The starting design was a nanobody (VHH) modelled against an acidic, largely helical patch of the nucleoid-associated protein C8P65_10292 from Capnocytophaga.

Target sequence: MFGNMMDMMGKLQEIKQKTDEAKEQLSNVLLEESTADGSVKVTITANREIKSISISDTLLEDKEALEDFLILTLNKAIAKATEKNEATLAAVAKQGLPFNF

Starting nanobody sequence: EVQLVESGGGLVQPGGSLRLSCAASGFTFSNYYMSWVRQAPGKGLEWIGRIGLTGITKYNPSLKSLVTISRDNSKNTLYLQMNSLRAEDTATYYCARHKNPYSPYPYSPGAYDYWGQGTTVTVSS

This is the structural model for those sequences.
């Protein structure tokens, strides 16, 4: 009982450290999202920091379409970043759990 | 196959209101810009307005105060609400799907790849 408990505590501390390291590395994970025609492209980190927005010259002539495409693309990018963030941190936690008992 | 079917046309008195529907099938409705276009007897096509993916609309300035375009993506249906109808609003009304999410020439027939059969509205005293 005590030996199993001490092993679990050590692995939990290792998991926490690896989780903290993964949180720091998520800012280096770049994700892209775009409209179907490529007229708006967004690059975002897995920590939800927007790195770039690309807008076609043709779209600049249509304010209402630009607004529509930006709303759609930015929300999709944020959702993609959130999914990647949560999946990465969950995988680190699972990978560190002892499975051989 | 892509299908667009307009309904809700008919006879209405001047000053009246009417809501037209366009039932869409055979494609992912929520991914496409949609427009309403009308053609009065003996006249050319007149663009009424369009609705984007998030519900943002743009209208023909001459009709802006008379019409409202909406969409219900859960029912794959496009709507045109018309108010204060006049005799000059007598026309066949069409819904049309944009070829791409964006086209630099949204007012031309070439901007659309599929059209409905039309529904006729007659405004008569």
């Amino acid at each position: 009982m005590f030996g199993n408990m001490m092993d679990m505590m050590g692995k939990l501390q290792e998991i926490k450290q690896k989780t903290d390291e993964a949180k720091e590395q998520l800012s280096n994970v770049l994700l892209e999202e775009s409209t179907a025609d490529g007229s708006v492209k967004v690059t975002i980190t897995a920590n939800r920091e927007i790195k770039s927005i690309s807008i076609s010259d043709t779209l600049l002539e249509d304010k209402e379409a630009l607004e529509d495409f930006l709303i759609l693309t930015l929300n999709k990018a944020i959702a993609k970043a959130t999914e990647k963030n949560e999946a990465t941190l969950a995988a680190v936690a699972k990978q560190g759990l002892p499975f051989n008992f | 196959e892509v299908q667009l079917v307009e309904s809700g046309g008919g006879l209405v008195q001047p000053g009246g209101s009417l809501r037209l529907s366009c039932a869409a099938s055979g494609f992912t409705f929520s991914n496409y810009y949609m427009s309403w276009v009308r053609q009065a007897p003996g006249k050319g096509l007149e663009w009424i307005g369009r609705i984007g993916l998030t519900g943002i609309t743009k209208y023909n300035p001459s009709l802006k105060s008379l019409v409202t375009i909406s969409r219900d993506n859960s029912k794959n249906t496009l709507y045109l609400q018309m108010n204060s109808l006049r005799a000059e609003d007598t026309a066949t009304y069409y819904c049309a799907r944009h070829k791409n999410p964006y086209s630099p020439y949204p007012y031309s027939p070439g901007a659309y790849d599929y059209w409905g059969q039309g529904t006729t509205v007659t405004v008569s005293s």

All structures and effects on binding described here were computed, not measured. Residues are numbered sequentially along each chain, not by an antibody scheme.

CDR2 supplied much of the interface. Its R50 and K58 formed salt bridges with target D62 and E64, respectively, and its I56 lay against target E64, E67 and D68. Binder L53 and T54 both hydrogen-bonded to target D68 and touched L72. From CDR1, Y33 also hydrogen-bonded to target D68 and met F69, while Y102 in CDR3 rested on target L59, D62, A65 and F69.

## Mutant 1

Changing the binder from G to N at position 52 and T to I at position 54 made predicted affinity fall sharply. No reliable pose emerged. Isoleucine lacks the hydroxyl with which T54 had bonded to target D68, and asparagine may have crowded the spot where G52 grazed that aspartate.

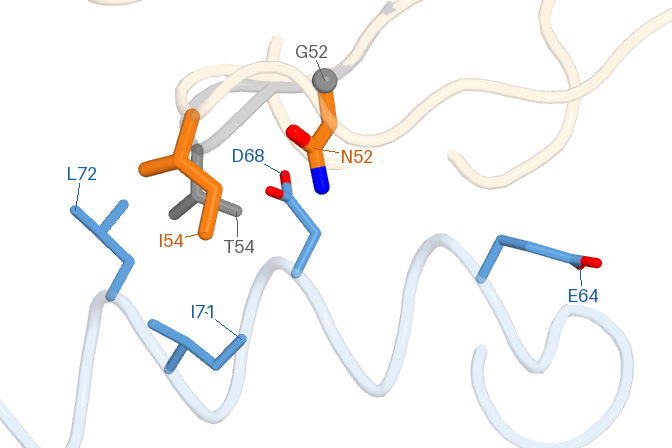
T to I at position 54 and G to N at position 52, overlaid on the earlier pose, with old side chains gray, new ones orange and target E64, D68, I71 and L72 blue. Each close-up shows one of several predicted models, with close polar atoms joined by dashes; a bond that most other predictions lack is treated as absent in the text.

## Mutant 2

With T to S at position 54 and G to N at position 110, the nanobody greatly underperformed in silico and could not be placed with confidence. Serine keeps a hydroxyl but lacks the methyl group that probably helped T54 fit against target I71 and L72. Binder G110 had no consistent contact, though replacing it could have altered CDR3's shape.

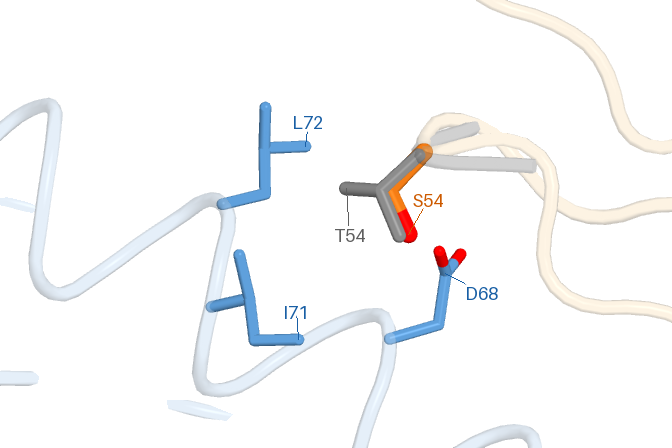
T to S at position 54, overlaid on the earlier pose beside target D68, I71 and L72.

## Mutant 3

Substituting R to K at position 50 and K to Y at position 58 was expected to hurt binding severely. The binding mode became uncertain. Tyrosine cannot reproduce the salt bridge to target E64, and lysine, although still positive, may have reached target D62 less well than arginine.

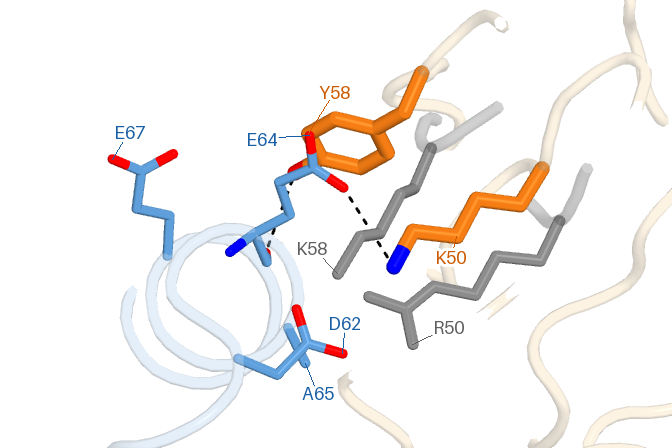
K to Y at position 58 and R to K at position 50, near target D62 and E64.

## Mutant 4

Predicted affinity dropped steeply after Y to V at position 33 and G to V at position 52, and no dependable complex was obtained. Valine offers neither the hydroxyl that Y33 had directed at target D68 nor a ring to meet F69. At binder position 52, it may have added unwelcome bulk.

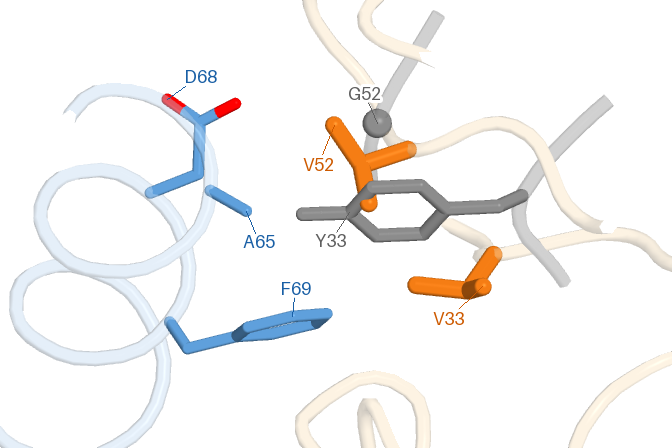
Y to V at position 33 and G to V at position 52, with target A65, D68 and F69.

## Mutant 5

The mutant carrying Y to F at position 33 and N to L at position 100 outperformed the start in silico and became the working design. Binder F33 gave up the hydrogen bond to target D68 but lay against A65 as well as D68 and F69, a partly nonpolar surface that plausibly suits a plain ring. Binder L100 reached target D37, whereas asparagine had made no lasting contact.

Elsewhere, the backbones of binder G55 and I56 gained hydrogen bonds to target D68, binder P101 met target D37, and binder K58 lost its salt bridge. Neither substitution could be credited alone.

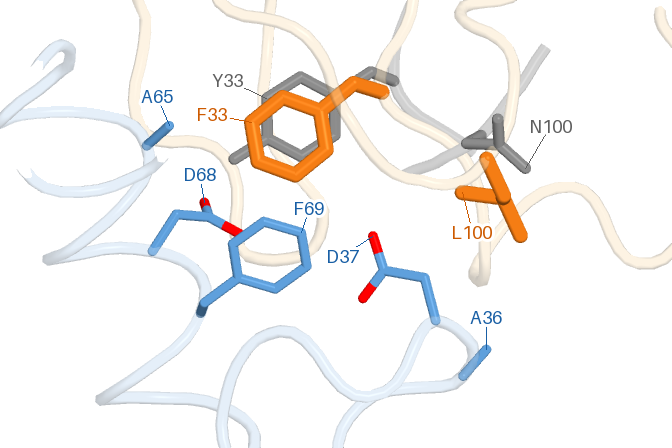
Y to F at position 33 and N to L at position 100, with target D37, A65, D68 and F69.

## Mutant 6

Combining I to R at position 56 with Y to I at position 102 lowered predicted affinity far below that of the working design, leaving no trustworthy pose. Binder Y102 had covered target L59, A65 and F69 and hydrogen-bonded to D62 and, through its backbone, D37. Losing its ring and hydroxyl was a plausible cause, although the CDR2 change could also have contributed.

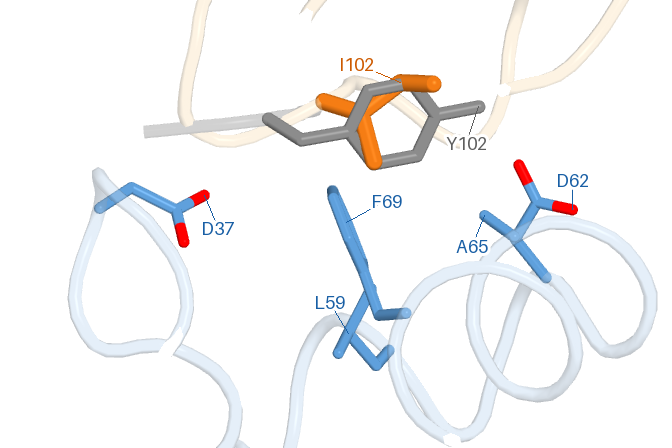
Y to I at position 102, among target D37, L59, D62, A65 and F69.

## Mutant 7

R to G at position 50 with Y to A at position 102 was expected to hurt greatly. The nanobody had no well-defined placement. Both truncations removed side chains that had engaged target D62, and alanine could cover little of the nonpolar surface beneath the tyrosine.

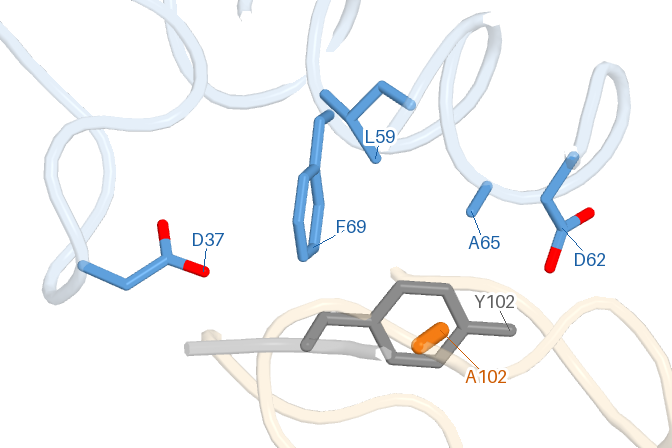
Y to A at position 102, facing target L59, D62, A65 and F69.

## Mutant 8

Predicted affinity fell with L to F at position 100 and Y to N at position 102. Binder F100 did not keep leucine's contact with target D37, and N102 only brushed target A36, D37 and F69. Binder G55, P101 and P104 also lost contacts. The salt bridge from binder K58 to target E64 returned, but apparently could not offset a loosened CDR3.

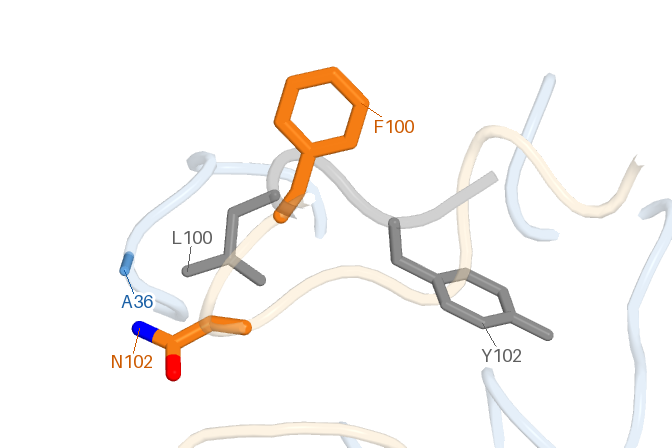
Y to N at position 102 and L to F at position 100 near target A36, with the old binder overlaid on the new pose.

## Mutant 9

A nanobody bearing T to H at position 54 and P to Q at position 104 underperformed badly in silico, and its pose was unresolved. Histidine's ring may have fitted poorly where threonine had met target D68, I71 and L72. Glutamine replaced a proline that had touched target D62 and perhaps stiffened CDR3.

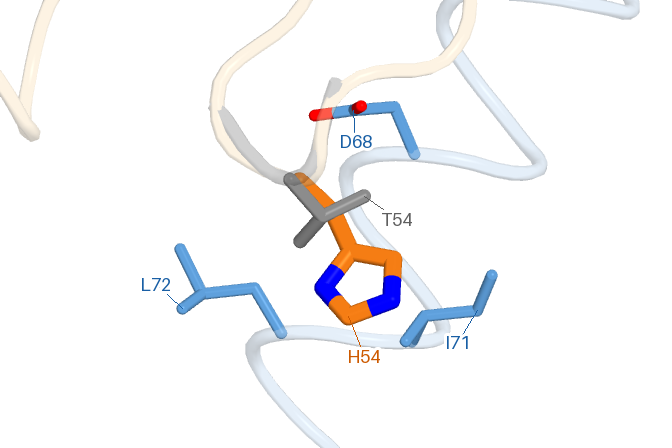
T to H at position 54, beside target D68, I71 and L72.

## Mutant 10

A large fall in predicted affinity followed R to W at position 50 and G to N at position 52. No convincing pose remained, but bulky, neutral tryptophan could not have preserved the salt bridge to target D62. Replacing binder G52 again accompanied a loss, consistent with limited room there.

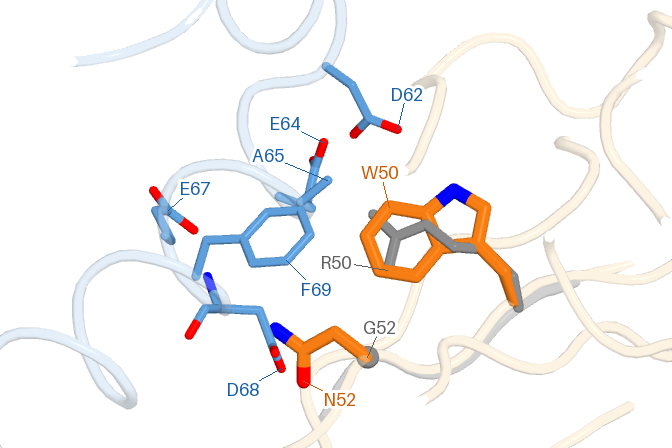
R to W at position 50 and G to N at position 52, overlaid on the earlier pose near target D62, E64 and D68.

## Mutant 11

Together, F to Y at position 33 and I to R at position 56 were expected to hurt substantially. The first restored a hydroxyl near target A65, D68 and F69, and the second offered positive charge to target E64, E67 and D68. Neither looked chemically unreasonable, and without a reliable pose the contacts did not explain the loss.

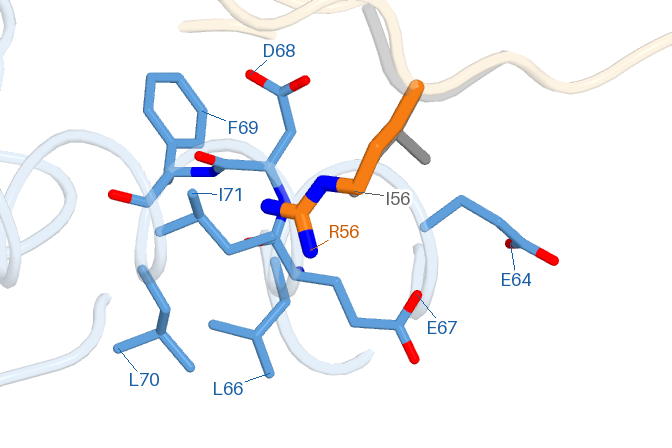
I to R at position 56, overlaid on the earlier pose by target E64, E67, D68 and I71.

## Mutant 12

Introducing R to H at position 50 and I to H at position 56 sent predicted affinity far down and left the complex ill defined. Histidine is shorter than arginine and mostly neutral, making it a doubtful partner for target D62. It may also have matched isoleucine's footprint on target E64, E67 and D68 poorly.

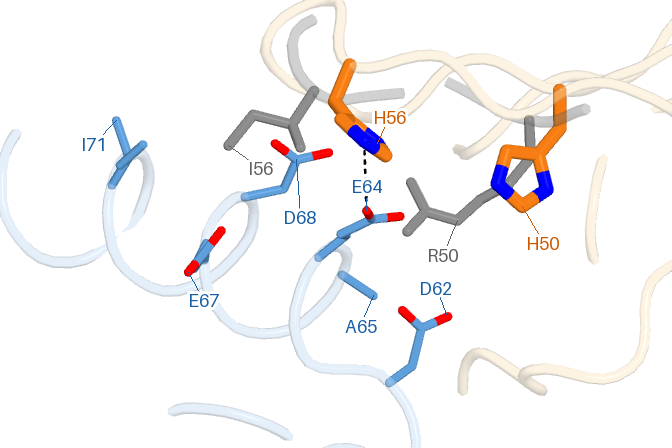
I to H at position 56 and R to H at position 50, with target D62, E64, E67 and D68.

## Mutant 13

The pairing of F to Y at position 33 and L to G at position 100 underperformed by a wide margin in silico, with no credible pose. It removed both side chains adopted in mutant 5. Glycine has nothing to replace leucine's contact with target D37 and may have made CDR3 too flexible.

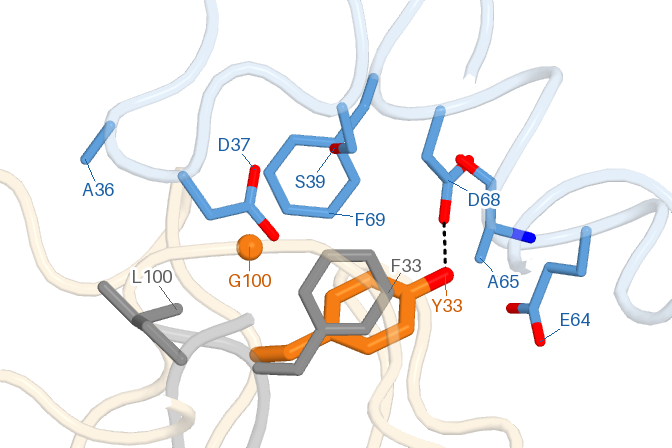
F to Y at position 33 and L to G at position 100, near target D37, A65, D68 and F69.

## Mutant 14

Predicted affinity declined with I to M at position 56 and P to V at position 104. Binder M56 still touched target E67 and D68, but lost the E64 contact and the backbone hydrogen bond to D68. Binder V104 left target D62 and merely skimmed T58 and E61. Hydrogen bonds from binder G55 and Y105 to target D68 and E61, respectively, also disappeared, suggesting that both loops sat less snugly.

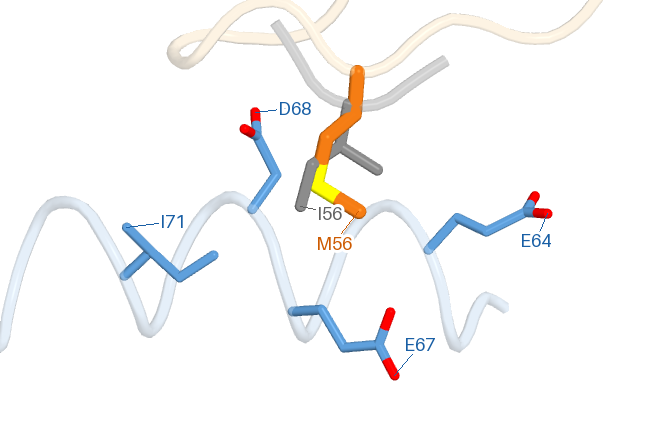
I to M at position 56, against target E64, E67, D68 and I71.

## Mutant 15

The substitutions P to D at position 101 and Y to T at position 102 were expected to hurt. Neither new residue held a stable contact, and binder G55 and L100 lost interactions too. Aspartate may have been repelled by target D37, while threonine was probably too small to span tyrosine's site.

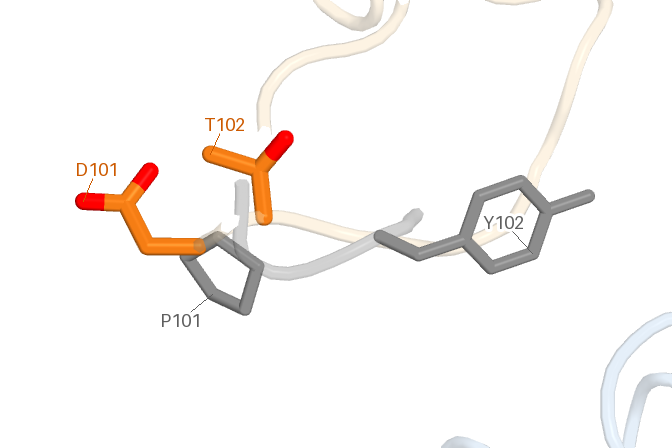
Y to T at position 102 and P to D at position 101, with the old binder overlaid on the new pose.

## Mutant 16

With F to Y at position 33 and I to S at position 56, predicted affinity plunged and no pose could be trusted. Serine would cover less of target E64, E67 and D68 than isoleucine had. Every return to binder Y33 had fared poorly, but always alongside another substitution, so its own cost remained uncertain.

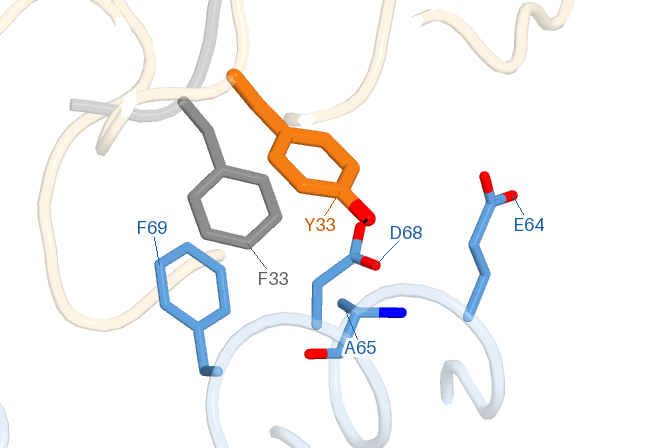
F to Y at position 33, beside target E64, A65, D68 and F69.

## Mutant 17

With T to R at position 54 and I to R at position 56, predicted affinity rose, and both entered the working design. Binder R54 exchanged threonine's hydrogen bonds for a salt bridge to target D68 and still touched I71. Binder R56 formed salt bridges with target E67 and D68 and hydrogen-bonded to the E64 backbone. Long, positive side chains plausibly suited this acidic helix face.

Binder R50 gained a salt bridge to target E64, and binder N31 and L53 gained contacts with target L72 and D68, respectively, while binder G55, Y102 and P104 each lost an interaction. Since R56 had also appeared in mutants 6 and 11, its value seemed to depend on the accompanying residues.

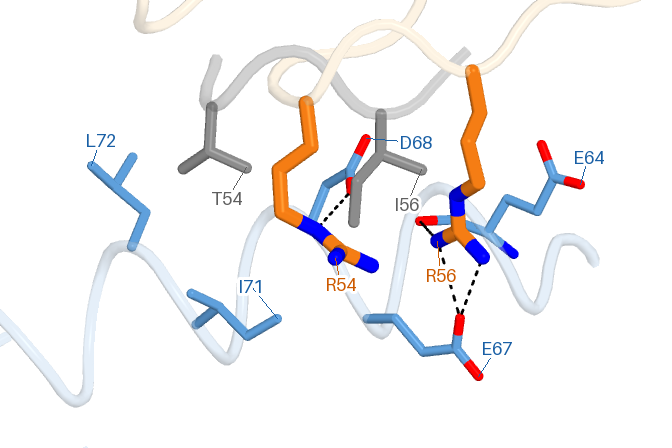
I to R at position 56 and T to R at position 54, with target E64, E67, D68 and I71.

## Mutant 18

Adding N to E at position 31 and K to R at position 99 was expected to help, and both were kept. Binder E31 retained the contact with target L72 and added a salt bridge to K76. Binder position 99 made no persistent contact before or after, so the new charge pair was the likelier explanation, although it was not tested alone.

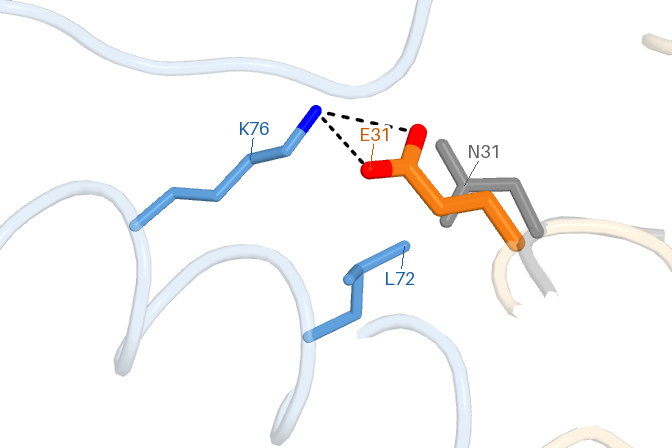
N to E at position 31, next to target L72 and K76.

## The final design and the target's preferences

Mutant 18 was the best design overall and far outperformed the start in silico, with a moderately confident predicted interface. It differed from the start in carrying E31, F33, R54, R56, R99 and L100.

Final nanobody sequence: EVQLVESGGGLVQPGGSLRLSCAASGFTFSEYFMSWVRQAPGKGLEWIGRIGLRGRTKYNPSLKSLVTISRDNSKNTLYLQMNSLRAEDTATYYCARHRLPYSPYPYSPGAYDYWGQGTTVTVSS

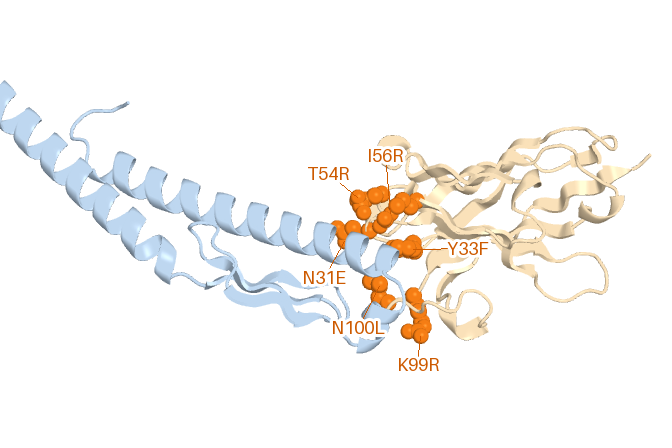
The whole final complex, with the target pale blue, the binder pale orange and side chains that differ from the start as orange spheres.

The predictions favored long, positive CDR2 side chains facing the target's acidic stretch: binder R50 paired with target D62 and E64, and binder R54 and R56 with target E67 and D68. Where the target offered the positive K76, an acidic residue at binder position 31 appeared to suit.

They also favored nonpolar cover around target F69, supplied by binder F33, L53, L100 and Y102, with the tyrosine additionally hydrogen-bonding to target D62. Binder L100 and P101 rested against target D37, and binder Y105 hydrogen-bonded to target E61.

The predictions disfavored mutants that replaced binder R50, G52, Y102 or the prolines at 101 and 104, restored Y33, or tried other neutral side chains at 54 and 56. Because substitutions always came in pairs, these preferences are inferences, and a residue present in a losing pair may still serve with a different partner.